Substitutions in a nanobody designed against a peptidylprolyl isomerase

The starting design was a nanobody that sat on a eukaryotic peptidylprolyl isomerase with its CDR3 in a hydrophobic pocket and its CDR1 and CDR2 against the neighbouring loops. All structures and outcomes described here came from computation, and none was measured in an experiment.

Target: MQTTGSGIQYQVTKQGDGGAKPPKGTKVKAHYTGWLKGFNDGPAFDSSRTKGRFFEFQAGVGQVIPGWDEMICDMTKGEARNIILPPNMAYGSRGAGGVIPPNATLYFEMELVDF

Starting nanobody: QVQLVESGGGLVQPGGSLRLSCAASGSISSMYGMGWYRQAPGKQRELVAHIWFNGYTNYADSVKGRFTISRDNAKNTVYLQMNSLKPEDTAVYYCNERRPRRDSDLLPILNEDSSWGQGTQVTVSS

Predicted structure:
Amino acid sequence: MQTTGSGIQYQVTKQGDGGAKPPKGTKVKAHYTGWLKGFNDGPAFDSSRTKGRFFEFQAGVGQVIPGWDEMICDMTKGEARNIILPPNMAYGSRGAGGVIPPNATLYFEMELVDF
Amino acid sequence: QVQLVESGGGLVQPGGSLRLSCAASGSISSMYGMGWYRQAPGKQRELVAHIWFNGYTNYADSVKGRFTISRDNAKNTVYLQMNSLKPEDTAVYYCNERRPRRDSDLLPILNEDSSWGQGTQVTVSS
């Protein structure tokens, strides 16, 4: 795994097209699955794949948690990654609504499907 | 709810500078994220800059290198330092708070806009 200056660990699991990365503000289509304990360790806390539709958002403009914005803007079309977000790049000490505890490290598989 | 009040707008020549301030009625150190948006006549509101609870920032490509967002937790104020202003920066600038979206059926990684200021006009013209 590689580690970014922000403390995100990631590994490319599927190569993208090697072309353009999404410019900030670009609407992207993504898939993801998220876990609290580790990749495929225990139940996912959320997944776009089980919902049967893409997760769509504008990249790099704060519509998603900070670690997601950093990762998605560095990916090319078709690329997939396993990413480990420290709390400081996710929900911090606040957590999220009783499902993401305070100071949680999050594990995601994510895929940039289209943009 | 946090109340946000913008100030510091005005008329400035191209190449000039302005510093916008956004005063919050509550502690900004506990806020997940705060940002500046702008809306020019006939256009949709767009993000200019955002600062997260961890101090990390995001900028629209059109302002990167010219604008700097910052905060002063002791003064409960978020700033937008705008340098090298261009006529296309003319807009009403809004301060806002963003926070993780809450939904009992989802754990969305999406954020939502929860509070907005009234806006301050910035005009860049000779």

Residues are numbered sequentially along each chain, not by an antibody scheme. Binder I109 lay among target F55, I65, W68 and F108, while binder W52 covered target G62, I65 and P66. Each mutant was made from the best design so far, called the parent.

The first mutant was W52F/R99E/S104P/P108L. Binder W52 lay over the target's G62 loop and P108 made a backbone hydrogen bond to target Y91, while R99 and S104 had no lasting contacts. The set was predicted to be advantageous and became the parent. L108 entered the pocket, touching target Y32, F55, I65, W68 and F108 and taking over I109's backbone bond to I65. E99 formed a salt bridge with target R94, F52 stayed on G62 and P66, and P104 grazed D46 and V99. Pocket filling and charge pairing may both have contributed.

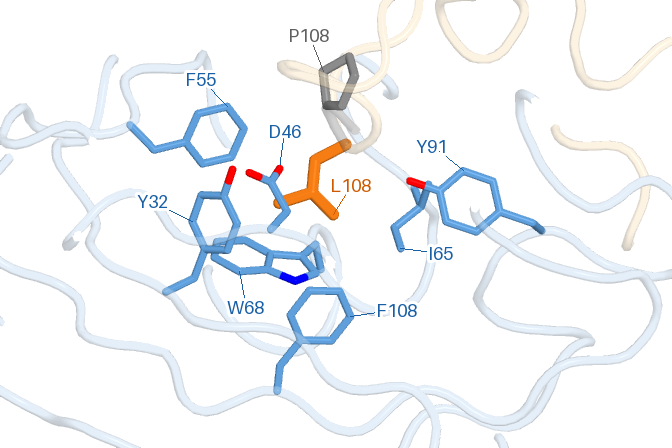
P108L among target Y32, F55, I65, W68, Y91 and F108, with the old side chain gray, the new one orange and target residues blue. Only one of the repeated predictions is pictured each time, with dashes for its possible hydrogen bonds; the text goes by what most predictions agree on, which may be fewer bonds.

In F52H/P100T/L108R/L110V, the replaced residues had touched target G62 and P66 (F52), Y91 (P100), the pocket (L108), and Q63 and V64 (L110). Predicted affinity fell sharply, and the mutant could not be placed reliably on the target. A charged arginine is a poor match for a hydrophobic pocket, though the other substitutions may share the blame.

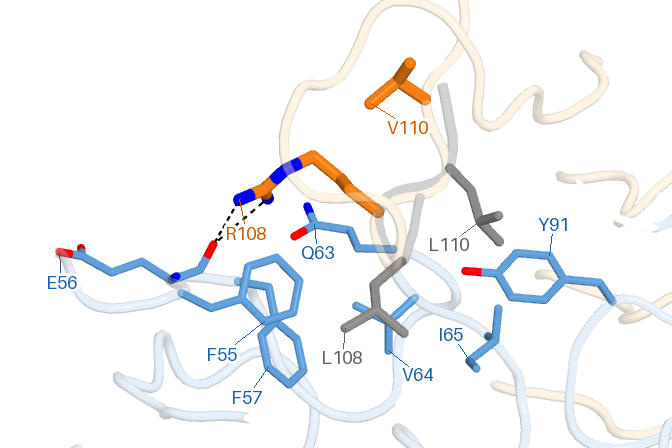
L108R and L110V near target F55, Q63, V64, I65 and Y91.

M31Q/F52Y/Y56K/N58K altered CDR1 and CDR2. Binder M31 and Y56 only brushed target R94 and E70, respectively; F52 met G62 and P66, and N58 met G60 and V61. This combination was expected to hurt badly, and its binding mode was uncertain. The added hydroxyl at 52 or the new positive charges might have disturbed the fit against the target's loop.

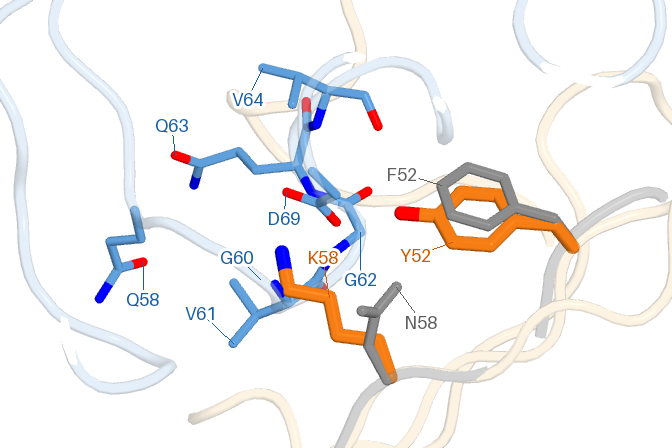
F52Y and N58K, overlaid on the parent's pose, beside target G60, V61, G62 and D69.

Next came Y32L/F52K/Y56F/L110S. Binder Y32 had hydrogen-bonded to the backbone of target A90 and touched Y91 and R94. F52 covered G62 and P66, Y56 skimmed E70, and L110 lay along Q63 and V64. The mutant was predicted to weaken binding greatly and gave no dependable complex. Putting polar side chains at 52 and 110 plausibly gave up useful nonpolar contact.

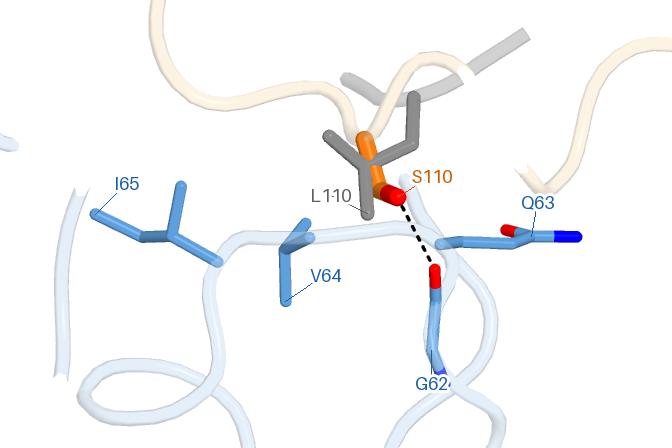
L110S beside target G62, Q63, V64 and I65.

H50K/Y56F/L108V/L110W replaced binder H50, which touched target G62, together with Y56 near E70, L108 in the pocket and L110 on Q63 and V64. The prediction was strongly damaging, with no settled placement. Valine may have been too short for the pocket or tryptophan too bulky for its rim, but neither was tested alone.

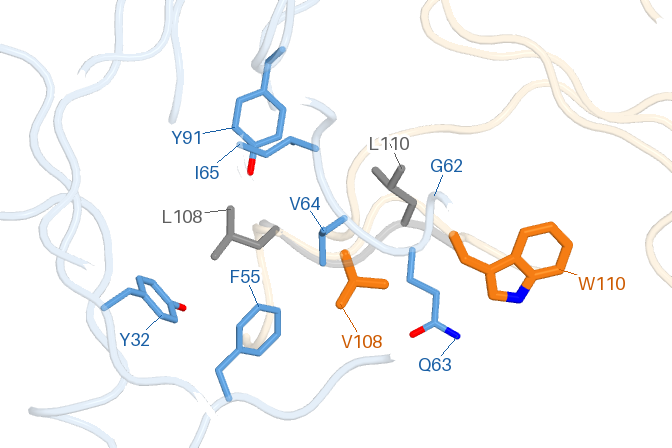
L108V and L110W with target Y32, F55, Q63, V64, I65 and Y91.

Y32F removed just the hydroxyl from binder Y32, the residue bonded to target A90 and resting against Y91 and R94. Predicted affinity rose, and this mutant became the parent. F32 kept only the Y91 contact, while binder L110 gained one with target I65. The hydrogen bond was evidently dispensable, although the contacts do not clearly explain the improvement.

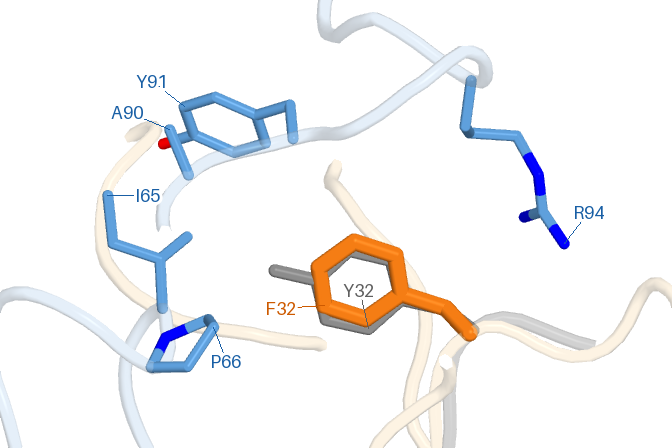
Y32F near target P66, A90, Y91 and R94.

N58K was then tried alone, at the binder position touching target G60 and V61. It was expected to hurt severely, and no trustworthy pose emerged. Target K24 lies nearby, so charge repulsion is a possible cause, as is lysine's greater length. This substitution could also have been enough to spoil the earlier mutant that contained it.

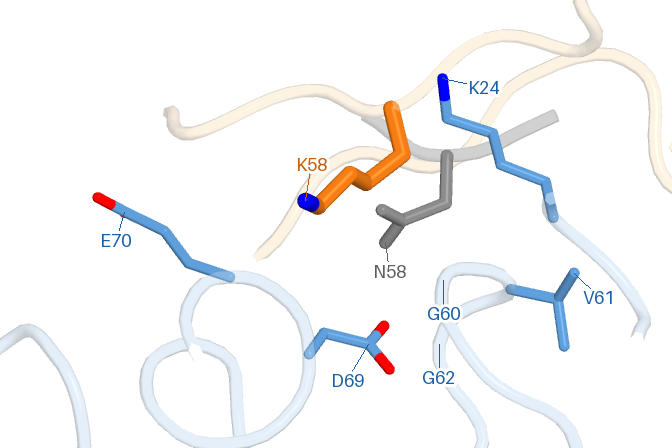
N58K near target K24, G60, V61, D69 and E70.

P100I/D105K/L108I/I109E reworked CDR3. Binder P100 touched target Y91, R94 and A96, and D105 formed a salt bridge with K51 while sitting close to the like-charged D46. L108 filled the pocket and I109 leaned on F55. A large loss of binding was predicted, and the pose was unresolved. Reversing the charge opposite K51 and placing a carboxylate by F55 were both plausible liabilities.

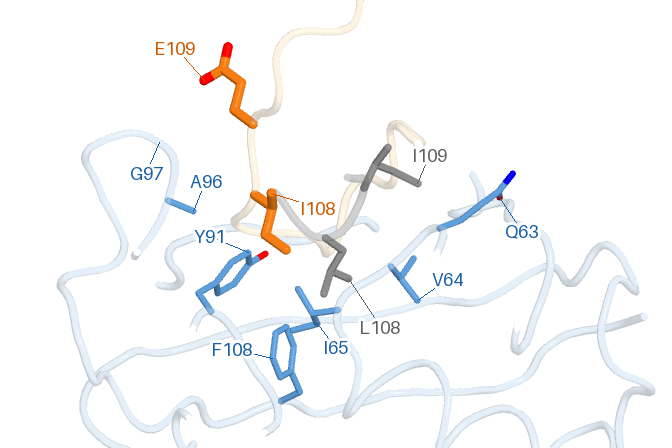
L108I and I109E, overlaid on the parent's pose, with target V64, I65, Y91 and F108.

F32S/P104T/L108F/I109V changed binder F32 on target Y91, P104 at the edge of G97 and V99, L108 in the pocket and I109 on F55. It was predicted to be very damaging, with no convincing arrangement on the target. Phenylalanine kept position 108 hydrophobic but may have been the wrong shape, and the smaller residues at 32 and 109 may have cost contact.

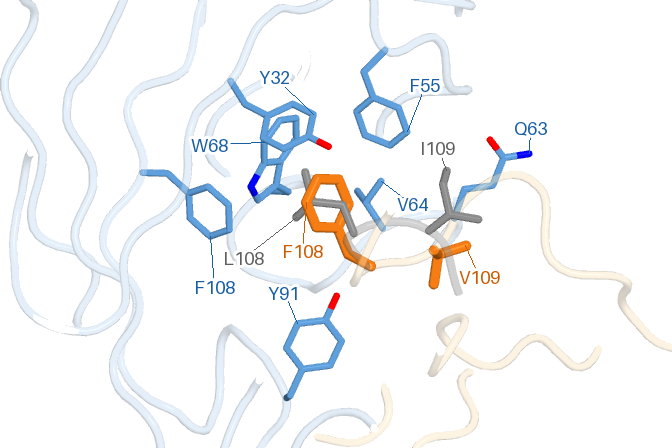
L108F and I109V among target Y32, F55, W68, Y91 and F108.

L108T/L110G replaced the binder's pocket leucine and the leucine lying along target Q63, V64 and I65. Predicted affinity dropped steeply. T108 made backbone hydrogen bonds to target D46 and Y91 but lost the hydrophobic pocket contacts. G110 merely grazed F55 and Q63 and lost the backbone bond to Q63. The new polar contacts apparently could not make up for the missing leucines.

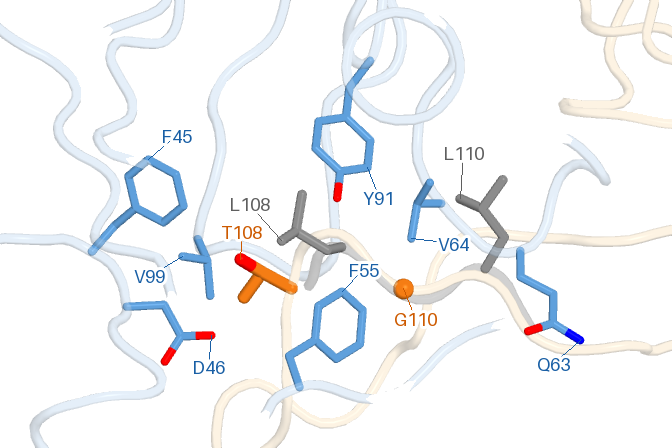
L108T and L110G with target D46, F55, Q63, V64 and Y91.

L108P returned the binder's pocket residue to its original proline. The reversion was predicted to weaken binding. P108 retained only the backbone bond to target Y91, and the loss spread along the loop: binder L107 let go of Y91 and I100, and L110 lost its backbone bond to Q63. This single substitution suggested that leucine both filled the pocket and helped seat its neighbours in this parent.

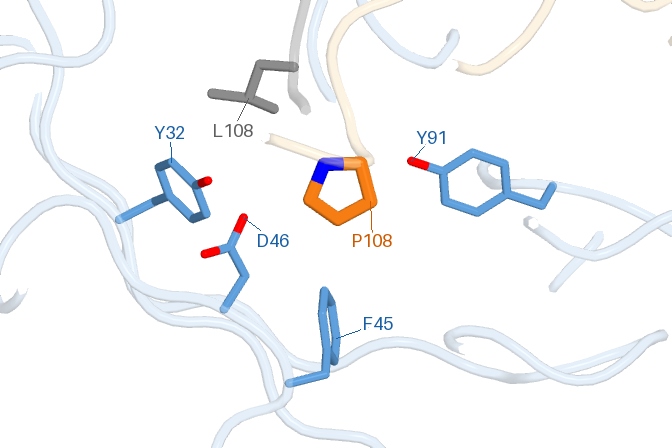
L108P, with the parent overlaid on the new pose, near target Y32, F45, D46 and Y91.

Y56M/N111L changed binder Y56, which in this parent touched target S6 and M89, and N111, which had no persistent contact. The pair was predicted to strengthen binding greatly and became the parent. M56 lay against target P66 and E70, while L111 touched Q63, V64 and I65 and bonded to the Q63 backbone, as L110 had before.

The CDR3 contacts had shifted by one residue. Binder I109 now occupied the pocket and bonded to target I65 and Y91, L108 made backbone bonds to D46 and Y91, and L107 touched Y32 and K51. A leucine at 111 may have favored this register, but its share cannot be separated from that of M56.

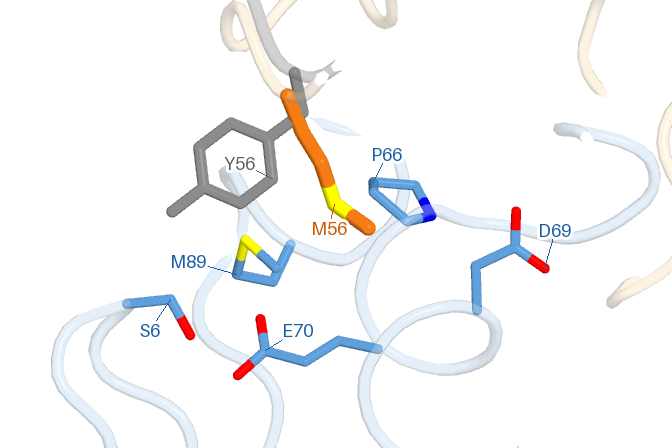
Y56M with target S6, P66, E70 and M89.

L108G/I109R targeted binder L108, now also resting on target G97, and I109, the new pocket occupant. It was expected to hurt a great deal. G108 made a backbone bond to target Y32, but R109 touched only F55, and binder R101 and P104 both lost G97. The pocket probably could not accommodate the charge, and glycine may have loosened the loop.

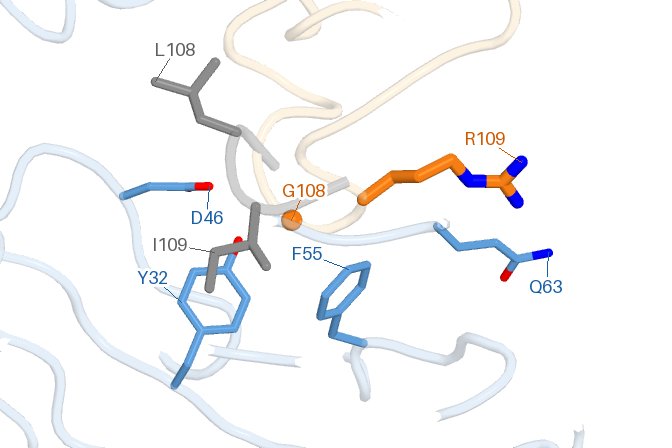
L108G and I109R, with the parent overlaid on the new pose, near target Y32, D46, F55 and Q63.

F52N replaced the binder ring covering target G62, I65 and P66. Predicted affinity fell markedly. N52 kept only a faint contact with P66, and binder L47, H50 and N54 lost their packing against target V61, G62 and N88, respectively. A small polar side chain seemed unable to cover this patch or support the surrounding contacts.

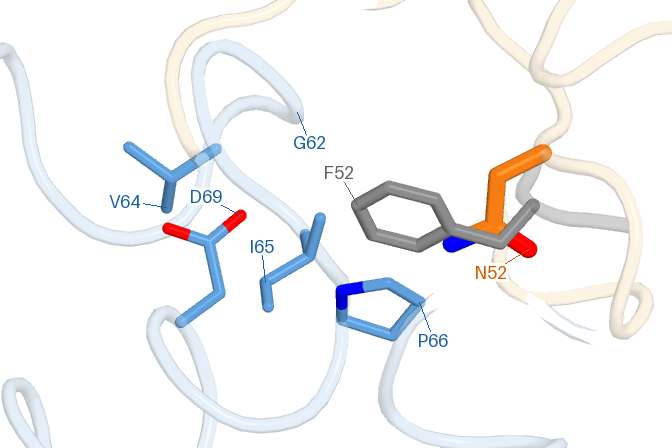
F52N beside target G62, V64, I65 and P66.

N54D changed the binder asparagine that touched target N88 and hydrogen-bonded to its backbone. The substitution was predicted to be highly damaging and left the pose in doubt. Aspartate is similar in size but lacks the amide NH2, so it probably could not donate to a backbone carbonyl and brought an unpaired charge instead.

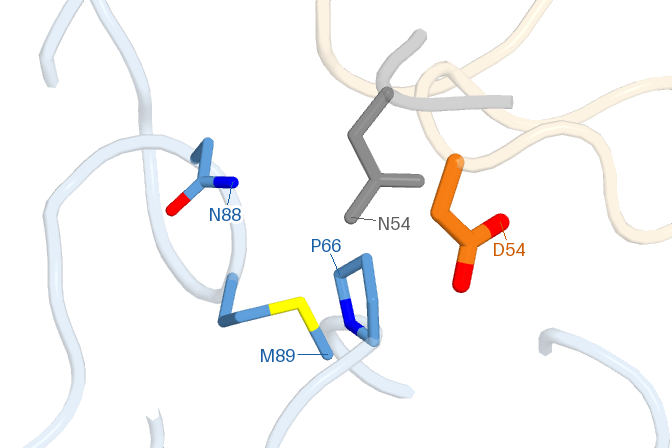
N54D near target P66, N88 and M89.

F32N/H50I/N54L/L110F replaced binder residues touching target P66 and Y91 (F32), G62 (H50), N88 (N54) and F55 (L110). Binding was predicted to weaken sharply, and no reliable complex was obtained. Like aspartate, leucine at 54 offers no side-chain donor, though the other substitutions may also have mattered.

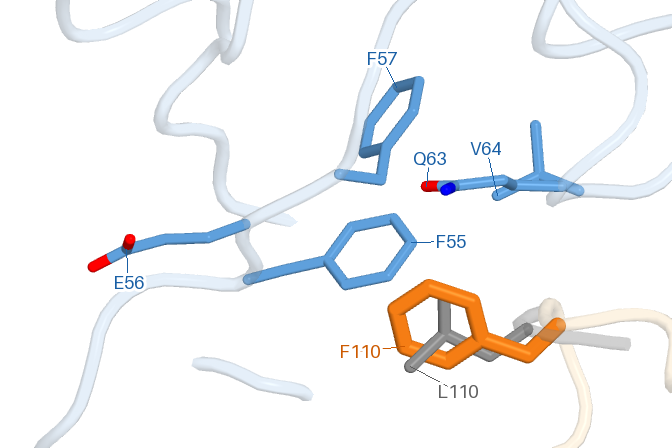
L110F beside target F55, E56, F57, Q63 and V64.

The best design overall was the Y56M/N111L mutant, which carried Y32F/W52F/Y56M/R99E/S104P/P108L/N111L relative to the start. It was predicted to bind far better than the starting design, and its interface was modelled with confidence.

Final nanobody: QVQLVESGGGLVQPGGSLRLSCAASGSISSMFGMGWYRQAPGKQRELVAHIFFNGMTNYADSVKGRFTISRDNAKNTVYLQMNSLKPEDTAVYYCNEREPRRDPDLLLILLEDSSWGQGTQVTVSS

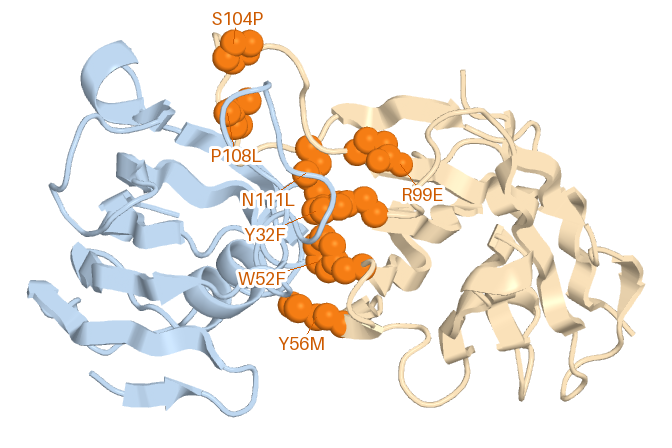
The final complex, with the target pale blue, the binder pale orange and side chains that differ from the start as orange spheres.

The predictions favored a branched aliphatic side chain in the pocket formed by target Y32, F55, W68 and F108, supplied finally by binder I109, with backbone bonds to target I65 and Y91. They favored leucines around it, including binder L108 and L111, the latter lying along target Q63 to I65. Outside the pocket, the preferred binder had phenylalanine at 52 over target G62 and P66, phenylalanine at 32 against Y91, and a neutral hydrogen-bond donor at 54 for N88. Binder M56 and the salt bridge from E99 to target R94 belonged to favorable combinations but were never tested alone. The predictions argued against charged or small residues at the pocket position, a small polar residue at binder 52, aspartate at 54 and lysine at 58.